The site on bacterial large ribosomal subunit protein uL29 posed a problem of mixed chemistry. Its mostly helical surface set lysines, arginines and a glutamate among alanines and leucines, so an antibody had to cover nonpolar patches while accommodating charges of both signs.

Target sequence: MDYFKVTAKELRSKEVSELTGSVKEIQKQLASIRMDVYTAPAVGVGKTKKLKKTLARILTVANEKSLKKG

Starting antibody Fv: VH: EVQLVQSGAEVKKPGASVKVSCKASGYTSDDYPVHWVRQAPGQGLEWIGGIYAGDSSAKYRQKFQGRVTMTADTSTSTVYMELSSLRSEDTAVYYCAREEMDDYDDPDYHRNVVWGQGTLVTVSS VL: DVQVTQSPSSLSASVGDRVTITCRSSQSLLDLDELTVVSWYLHKPGKAPQLLIYENSTRASGVPDRFSGSGSGTDFTLTISSLQPEDFATYYCMQITVDENTFGQGTKVEIK

Folding the sequences together gives this model.
């Protein structure tokens, strides 16, 4: 999954467990970027904004899919 | 383009049940859930639960578990919410809502939510 | 259950004012400050609610630029940069996680 160019259709094709795994991976990338901010802050700000947008979208889709737990 | 039309107002006695319908018109997909939200007089909005029409999978807020059932009839594009064992505090306007989607493949697409007009349910002795 | 508190509960403002409404979860035990997502809704009496902001900061289709959302973790903000007469309404945040959907208690914005 390309976390910088993900669509709602792609996310809806995934299982909730896969979506929550992607959340953990994005959190890792965000943590890594925070460490890099000291050396290249302008680049980190752009990536951080994009990843946070993708994170919010993944969580929204996961919430929708949680209706299917039953 | 998508419209949600709900059934008309209902007056019920305590202990009864009410079943509210929410019919989609226009071009729709069964890929998205329909949510139910209510507002009691003088109160804020309260999420009740949601249902996927395609397979009738539903989840309810814990407070309503055991009293609410959501069902779907895909042949009529209609979703139903039934609330049983009604109490006076269940007096509220009940709304259905679903996402309106134009393009699933666009990473820059904008979402909107389409709401039904609301159904007043009054529970009184 | 997660409690969601909006601040203020009501306010009065003039046309042209900047209005800020906050939305805070009472429960920080989610451990995942970035795992809460907020939507903002406008609700007028006798009308259905209207989505303004979703995914924390994204404007819904047709929503004017004066509405913006920001924040992360347990604290989120809706800002109306220049209040218009049609913005007289009650505003609700809804916080979601993977499993939870919770509305705030609402903020009534009165224009004077």
């Amino acid at each position: 999954m390309d976390y910088f160019k993900v669509t709602a259709k792609e996310l809806r094709s995934k299982e909730v467990s896969e979506l929550t795994g992607s959340v953990k991976e994005i959190q890792k990338q965000l943590a890594s970027i925070r460490m890099d901010v000291y050396t290249a802050p302008a680049v980190g700000v752009g990536k951080t904004k994009k990843l946070k947008k993708t994170l919010a979208r993944i969580l929204t889709v996961a919430n929708e899919k949680s209706l299917k737990k039953g | 383009e998508v419209q949600l039309v709900q059934s008309g107002a209902e007056v019920k006695k305590p202990g009864a049940s009410v079943k509210v319908s929410c019919k989609a018109s226009g071009y729709t997909s069964d890929d998205y859930p329909v949510h139910w939200v209510r507002q009691a007089p003088g109160q804020g909005l309260e999420w009740i639960g949601g249902i996927y029409a395609g397979d009738s999978s539903a989840k309810y807020r814990q407070k309503f578990q055991g009293r609410v059932t959501m069902t779907a009839d895909t042949s009529t594009s209609t979703v139903y919410m039934e609330l049983s064992s009604l109490r006076s505090e269940d007096t509220a306007v009940y709304y259905c809502a679903r996402e309106e989607m134009d393009d699933y493949d666009d990473p820059d697409y904008h979402r909107n939510v389409v709401w039904g007009q609301g159904t007043l349910v009054t529970v009184s002795s | 259950d997660v409690q969601v508190t909006q601040s203020p509960s009501s306010l009065s403002a003039s046309v042209g004012d900047r209005v800020t409404i906050t939305c805070r979860s009472s429960q920080s035990l989610l451990d995942l400050d970035e795992l809460t997502v907020v939507s903002w809704y406008l609700h007028k009496p006798g009308k259905a609610p209207q989505l303004l902001i979703y995914e924390n900061s994204t404007r819904a289709s047709g929503v004017p630029d004066r509405f913006s959302g920001s924040g992360s973790g347990t604290d989120f903000t809706l800002t109306i940069s220049s209040l218009q007469p049609e913005d007289f309404a009650t505003y609700y945040c809804m916080q979601i996680t993977v499993d939870e959907n919770t509305f705030g208690q609402g903020t009534k914005v009165e224009i004077k």

Antibody residues carry the prefix VH or VL, and numbering runs sequentially along each chain rather than by an antibody scheme. All structures were computed, and each effect came from comparing predicted interfaces, not from measurement. Each trial made one swap in the template, meaning the best design up to that point.

## Trial 1: VH I51R

As a result of VH I51R, predicted affinity toward the target was gained, and the variant became the template. Both isoleucine and arginine only grazed target L67 from this CDR-H2 position, so the benefit was probably indirect. VH H35 came to rest on target L67, VH K59 hydrogen-bonded to target S66, and VH M101 met target R12, although VH Y32 let go of that arginine.

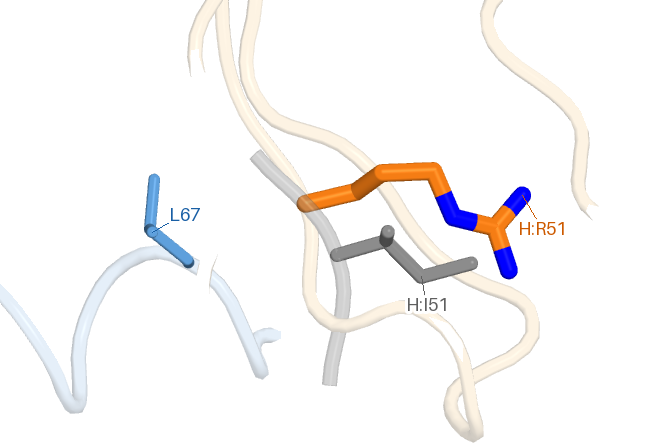
VH I51R beside target L67, with the old side chain in gray, the new one in orange and the target in blue. Throughout, dashed lines are the polar contacts of just the one model drawn; the text follows the consensus of the predictions, so the two can differ.

## Trial 2: VH E99Q

Carrying VH E99Q, the binder formed a stronger predicted interaction than the template, and the swap was kept. The CDR-H3 glutamate had lain close to the like charge of target E64. Glutamine, similar in size but neutral, made little contact there and presumably relieved the repulsion. A hydrogen bond also appeared between the backbones of VH Y104 and target A8.

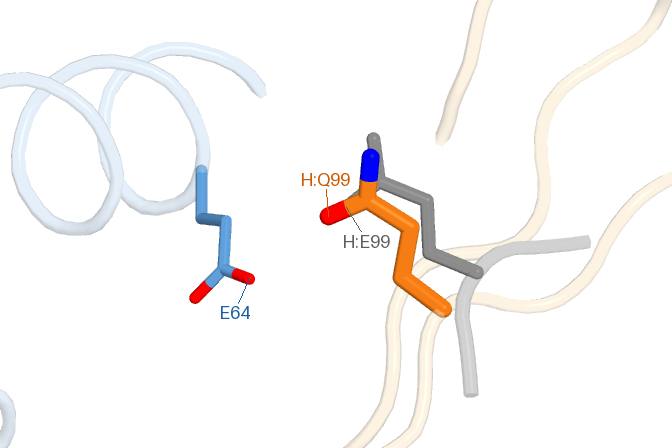
VH E99Q beside target E64.

## Trial 3: VH D55R

Grafting VH D55R onto the template loosened its modelled grip on the target. The CDR-H2 aspartate had rested against target K68. Arginine kept that contact but set one positive charge beside another, a plausible source of the penalty. The aspartate stayed.

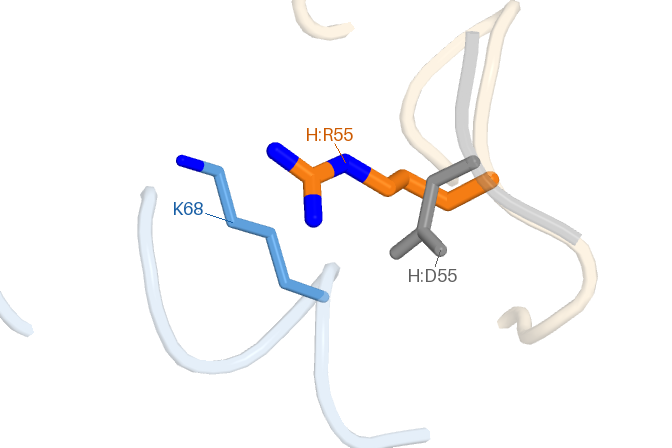
VH D55R beside target K68.

## Trial 4: VH M101I

VH M101I was predicted to favor complex formation and was carried forward. In CDR-H3, methionine had touched target A8 and R12, whereas isoleucine kept only the alanine contact, and VL E55 settled against target A56. A shorter, less flexible side chain may have suited this small nonpolar spot, though the contacts alone did not explain the gain.

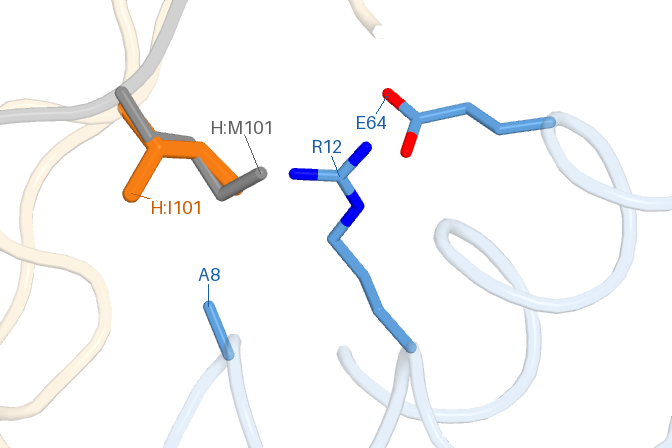
VH M101I with target A8, R12 and E64.

## Trial 5: VH Y109D

With VH Y109D, a great deal of predicted affinity was lost, and the template stood. The CDR-H3 tyrosine had lain against target T7, A8 and R57, with its backbone hydrogen-bonded to that arginine. Aspartate held no lasting contact, and VH I101 and VH Y104 lost their links to target A8. The broad ring probably helped seat the whole loop.

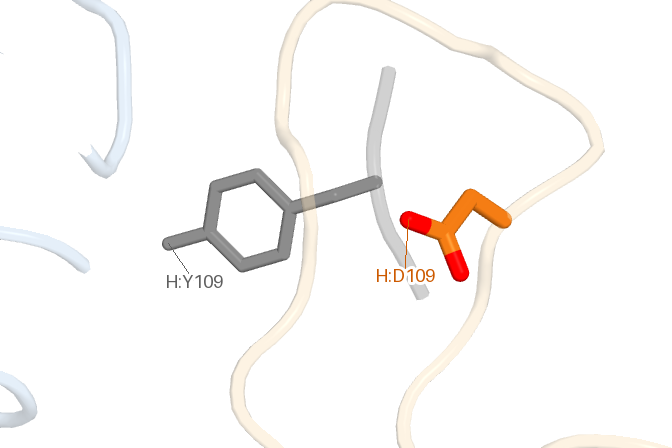
VH Y109D, with the old binder laid onto the new pose and no target residue near enough to draw.

## Trial 6: VH P33Y

Bearing VH P33Y, the binder formed a far weaker computed interaction, so the swap was dropped. Proline in CDR-H1 had sat against target E64. Tyrosine also reached target L67 and K68, but the binding pose shifted, parting VH D31 from target R12 and VH H35 from target L67. The ring was apparently too bulky for the existing arrangement.

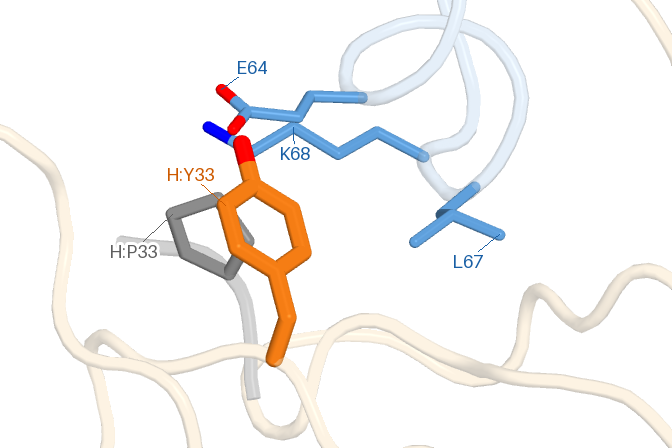
VH P33Y with target E64, L67 and K68.

## Trial 7: VL D33S

Introducing VL D33S left the predicted grip about the same, and the template was retained. Neither residue at this CDR-L1 position kept steady contact with the target, which may explain why removing the charge mattered little.

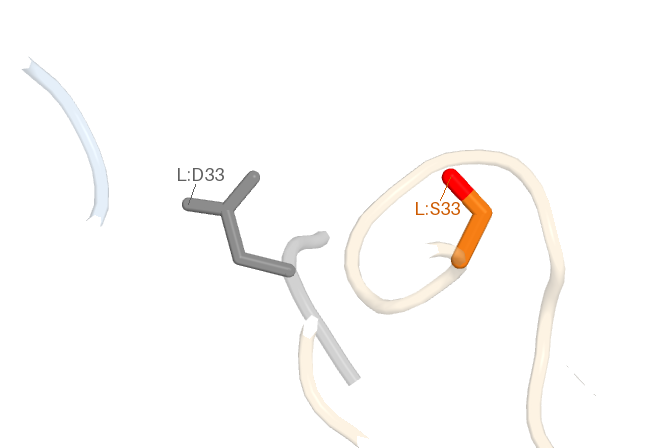
VL D33S, with the old binder overlaid on the new pose and no target residue within drawing range.

## Trial 8: VH Y52D

VH Y52D was predicted to disfavor complex formation and was set aside. The CDR-H2 tyrosine had covered target E64, L67 and K68. Aspartate formed salt bridges with target R12 and K68 but left the glutamate and leucine, and VH Y104 lost its hydrogen bond to target R12. The new charge pairs seemingly did not repay the lost aromatic packing.

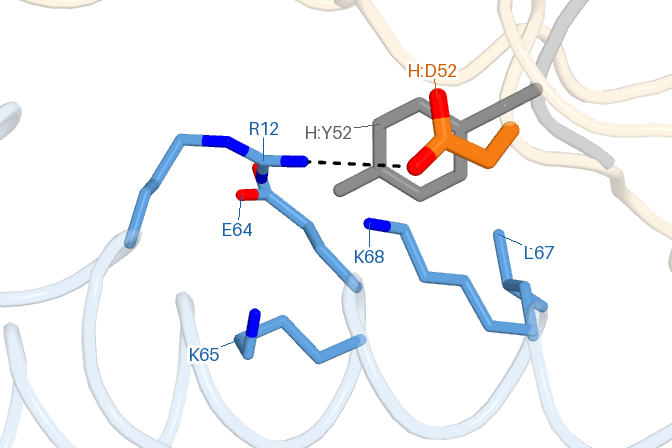
VH Y52D with target R12, E64, K65, L67 and K68.

## Trial 9: VH S57R

As a result of VH S57R, predicted affinity was neither clearly gained nor lost, and serine stayed. It had only brushed target L67, K68 and K69 from CDR-H2. Arginine leaned on target K68 and hydrogen-bonded to its backbone, a benefit perhaps offset by the cost of ordering a long, positive side chain near lysines.

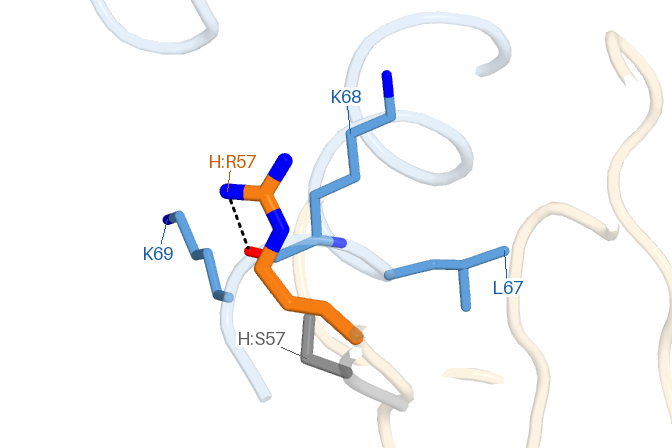
VH S57R with target L67, K68 and K69.

## Trial 10: VH R51P

Carrying VH R51P, the binder had a much weaker modelled interaction than the template, which kept its arginine. Proline made fuller contact, pressing on target L67 and K68, yet VH P33 and VH Y52 came away from target E64, and VH H35 from target L67. Proline restricts the backbone and lacks an amide hydrogen, so it may have distorted CDR-H2. As in trial 1, this position seemed to act through its neighbors.

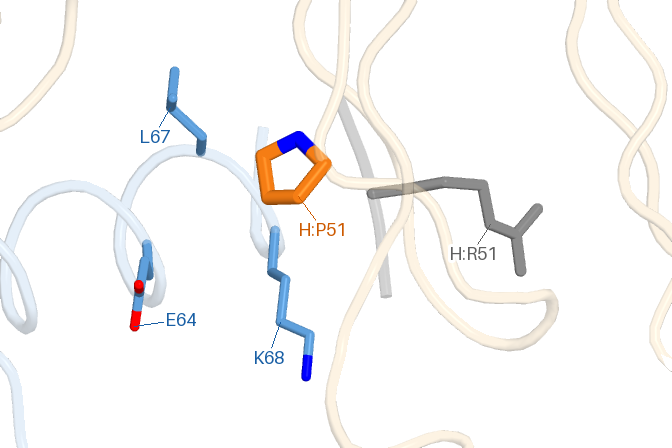
VH R51P with target E64, L67 and K68.

## Trial 11: VH D105Q

Placing VH D105Q in the template loosened its predicted hold, and the swap was discarded. The CDR-H3 aspartate had formed a salt bridge with target K9, while glutamine found no stable partner. The contrast with trial 2 suggested that the value of neutralizing an acid depended on the charge it faced.

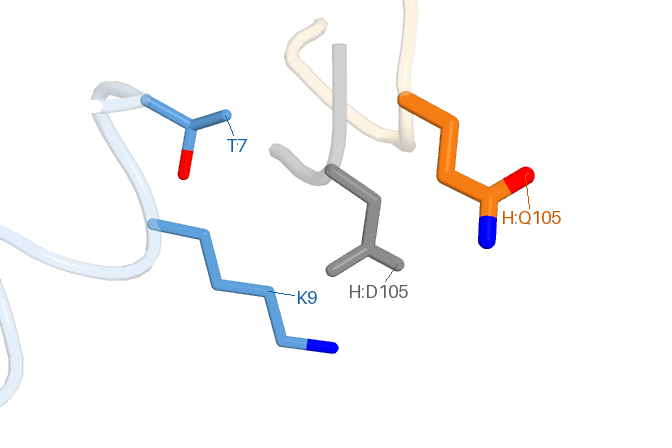
VH D105Q with target T7 and K9.

## Trial 12: VH R111A

VH R111A disfavored complex formation in the prediction and was not kept. The CDR-H3 arginine had lain along target T60 and formed a salt bridge with target E64. Alanine, short and uncharged, did neither, which probably accounted for the decline.

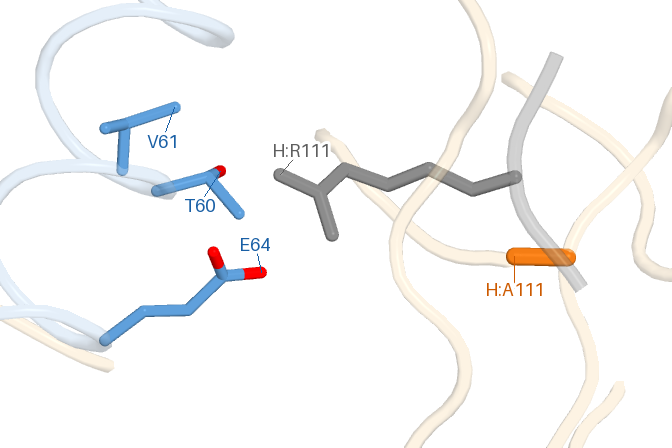
VH R111A with target T60, V61 and E64.

## Trial 13: VH Y104W

After VH Y104W, computed affinity was essentially unchanged, so tyrosine remained in CDR-H3. Tryptophan preserved the backbone hydrogen bonds to target A8 and K9 and the packing against target K9 and R12. It gave up the hydrogen bond to that arginine but added packing against the alanine, apparently an even trade.

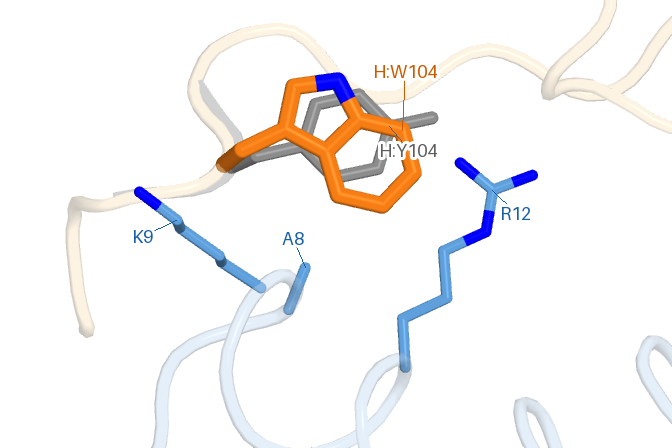
VH Y104W with target A8, K9 and R12.

## Trial 14: VL L35F

With VL L35F, the predicted interaction roughly matched that of the template, which was left as it was. The CDR-L1 leucine had touched target Q27 and L55, while phenylalanine covered target L55, A56 and L59. Either nonpolar side chain seemed adequate for this largely hydrophobic patch.

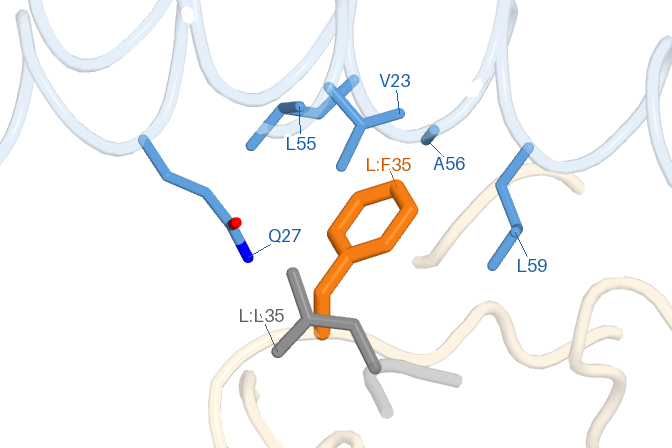
VL L35F with target V23, Q27, L55, A56 and L59.

## Trial 15: VH K59T

Grafting VH K59T onto the template left its modelled grip much as before, and lysine was retained. Both residues met target L67 from CDR-H2, and threonine added hydrogen bonds to the backbone of target S66, L67 and G70. However, VH Y52 slipped off that leucine, and bonds to an exposed chain end may be worth little in competition with water.

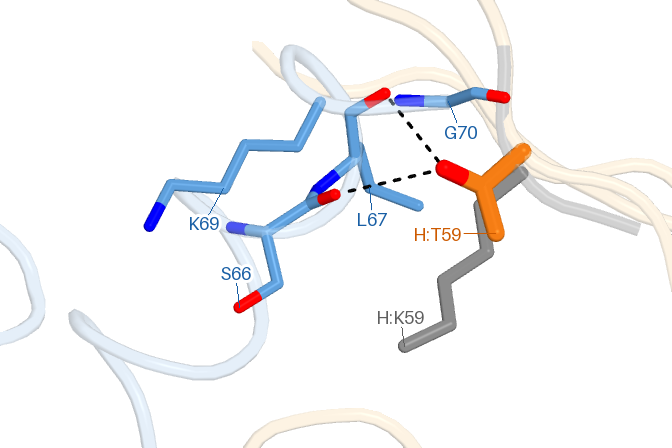
VH K59T with target S66, L67, K69 and G70.

## Trial 16: VH P107D

VH P107D was computed to disfavor complex formation, so proline stayed. It had nestled against target K5 and T7, with its backbone hydrogen-bonded to target R57, and aspartate kept none of this. Although VH D103 gained a salt bridge with target R12, VH I101 and VH Y104 lost contacts with target A8. Proline's rigidity probably helped shape CDR-H3.

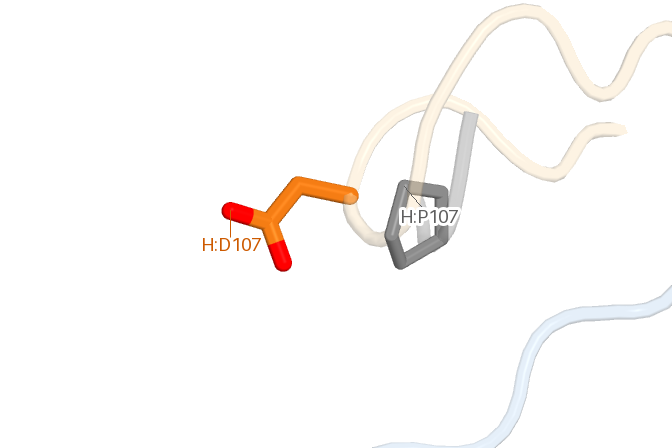
VH P107D, with the old binder superimposed on the new pose and no target residue close enough to show.

## The resulting design

The best design overall carried VH I51R/E99Q/M101I. It ranked far above the start, and its interface was predicted with confidence.

Final sequence: VH: EVQLVQSGAEVKKPGASVKVSCKASGYTSDDYPVHWVRQAPGQGLEWIGGRYAGDSSAKYRQKFQGRVTMTADTSTSTVYMELSSLRSEDTAVYYCARQEIDDYDDPDYHRNVVWGQGTLVTVSS VL: DVQVTQSPSSLSASVGDRVTITCRSSQSLLDLDELTVVSWYLHKPGKAPQLLIYENSTRASGVPDRFSGSGSGTDFTLTISSLQPEDFATYYCMQITVDENTFGQGTKVEIK

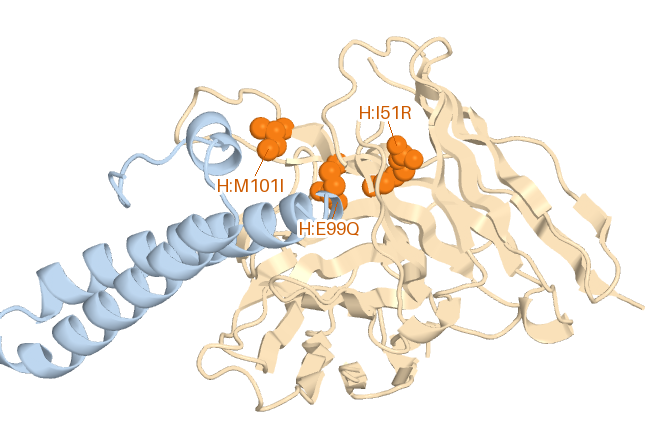
The whole complex, with the target in pale blue, the binder in pale orange and the VH I51R/E99Q/M101I side chains as orange spheres.

## What this target wanted from a binder

The predictions favored a CDR-H3 fitted closely to the target stretch from K5 to R12. That meant tyrosine at VH 109, proline at VH 107, isoleucine over methionine at VH 101, and either tyrosine or tryptophan at VH 104. Around target E64, L67 and K68, they favored the aromatic ring of VH Y52 and the compact VH P33, with VH R51 apparently helping indirectly. VL supplied nonpolar contacts around target L55, A56 and L59 and hydrogen bonds to target N63 and S66, though most of these went untested.

Charge was best matched locally: an acid at VH 105 for target K9, aspartate over arginine at VH 55 for target K68, and, near target E64, arginine at VH 111 with neutral glutamine at VH 99. The swaps tried at VH 57, VH 59, VL 33 and VL 35 made little difference. The predictions argued against pairing like charges, adding bulk at VH 33, placing proline at VH 51, and trading well-packed rings for aspartate, even on so basic a target.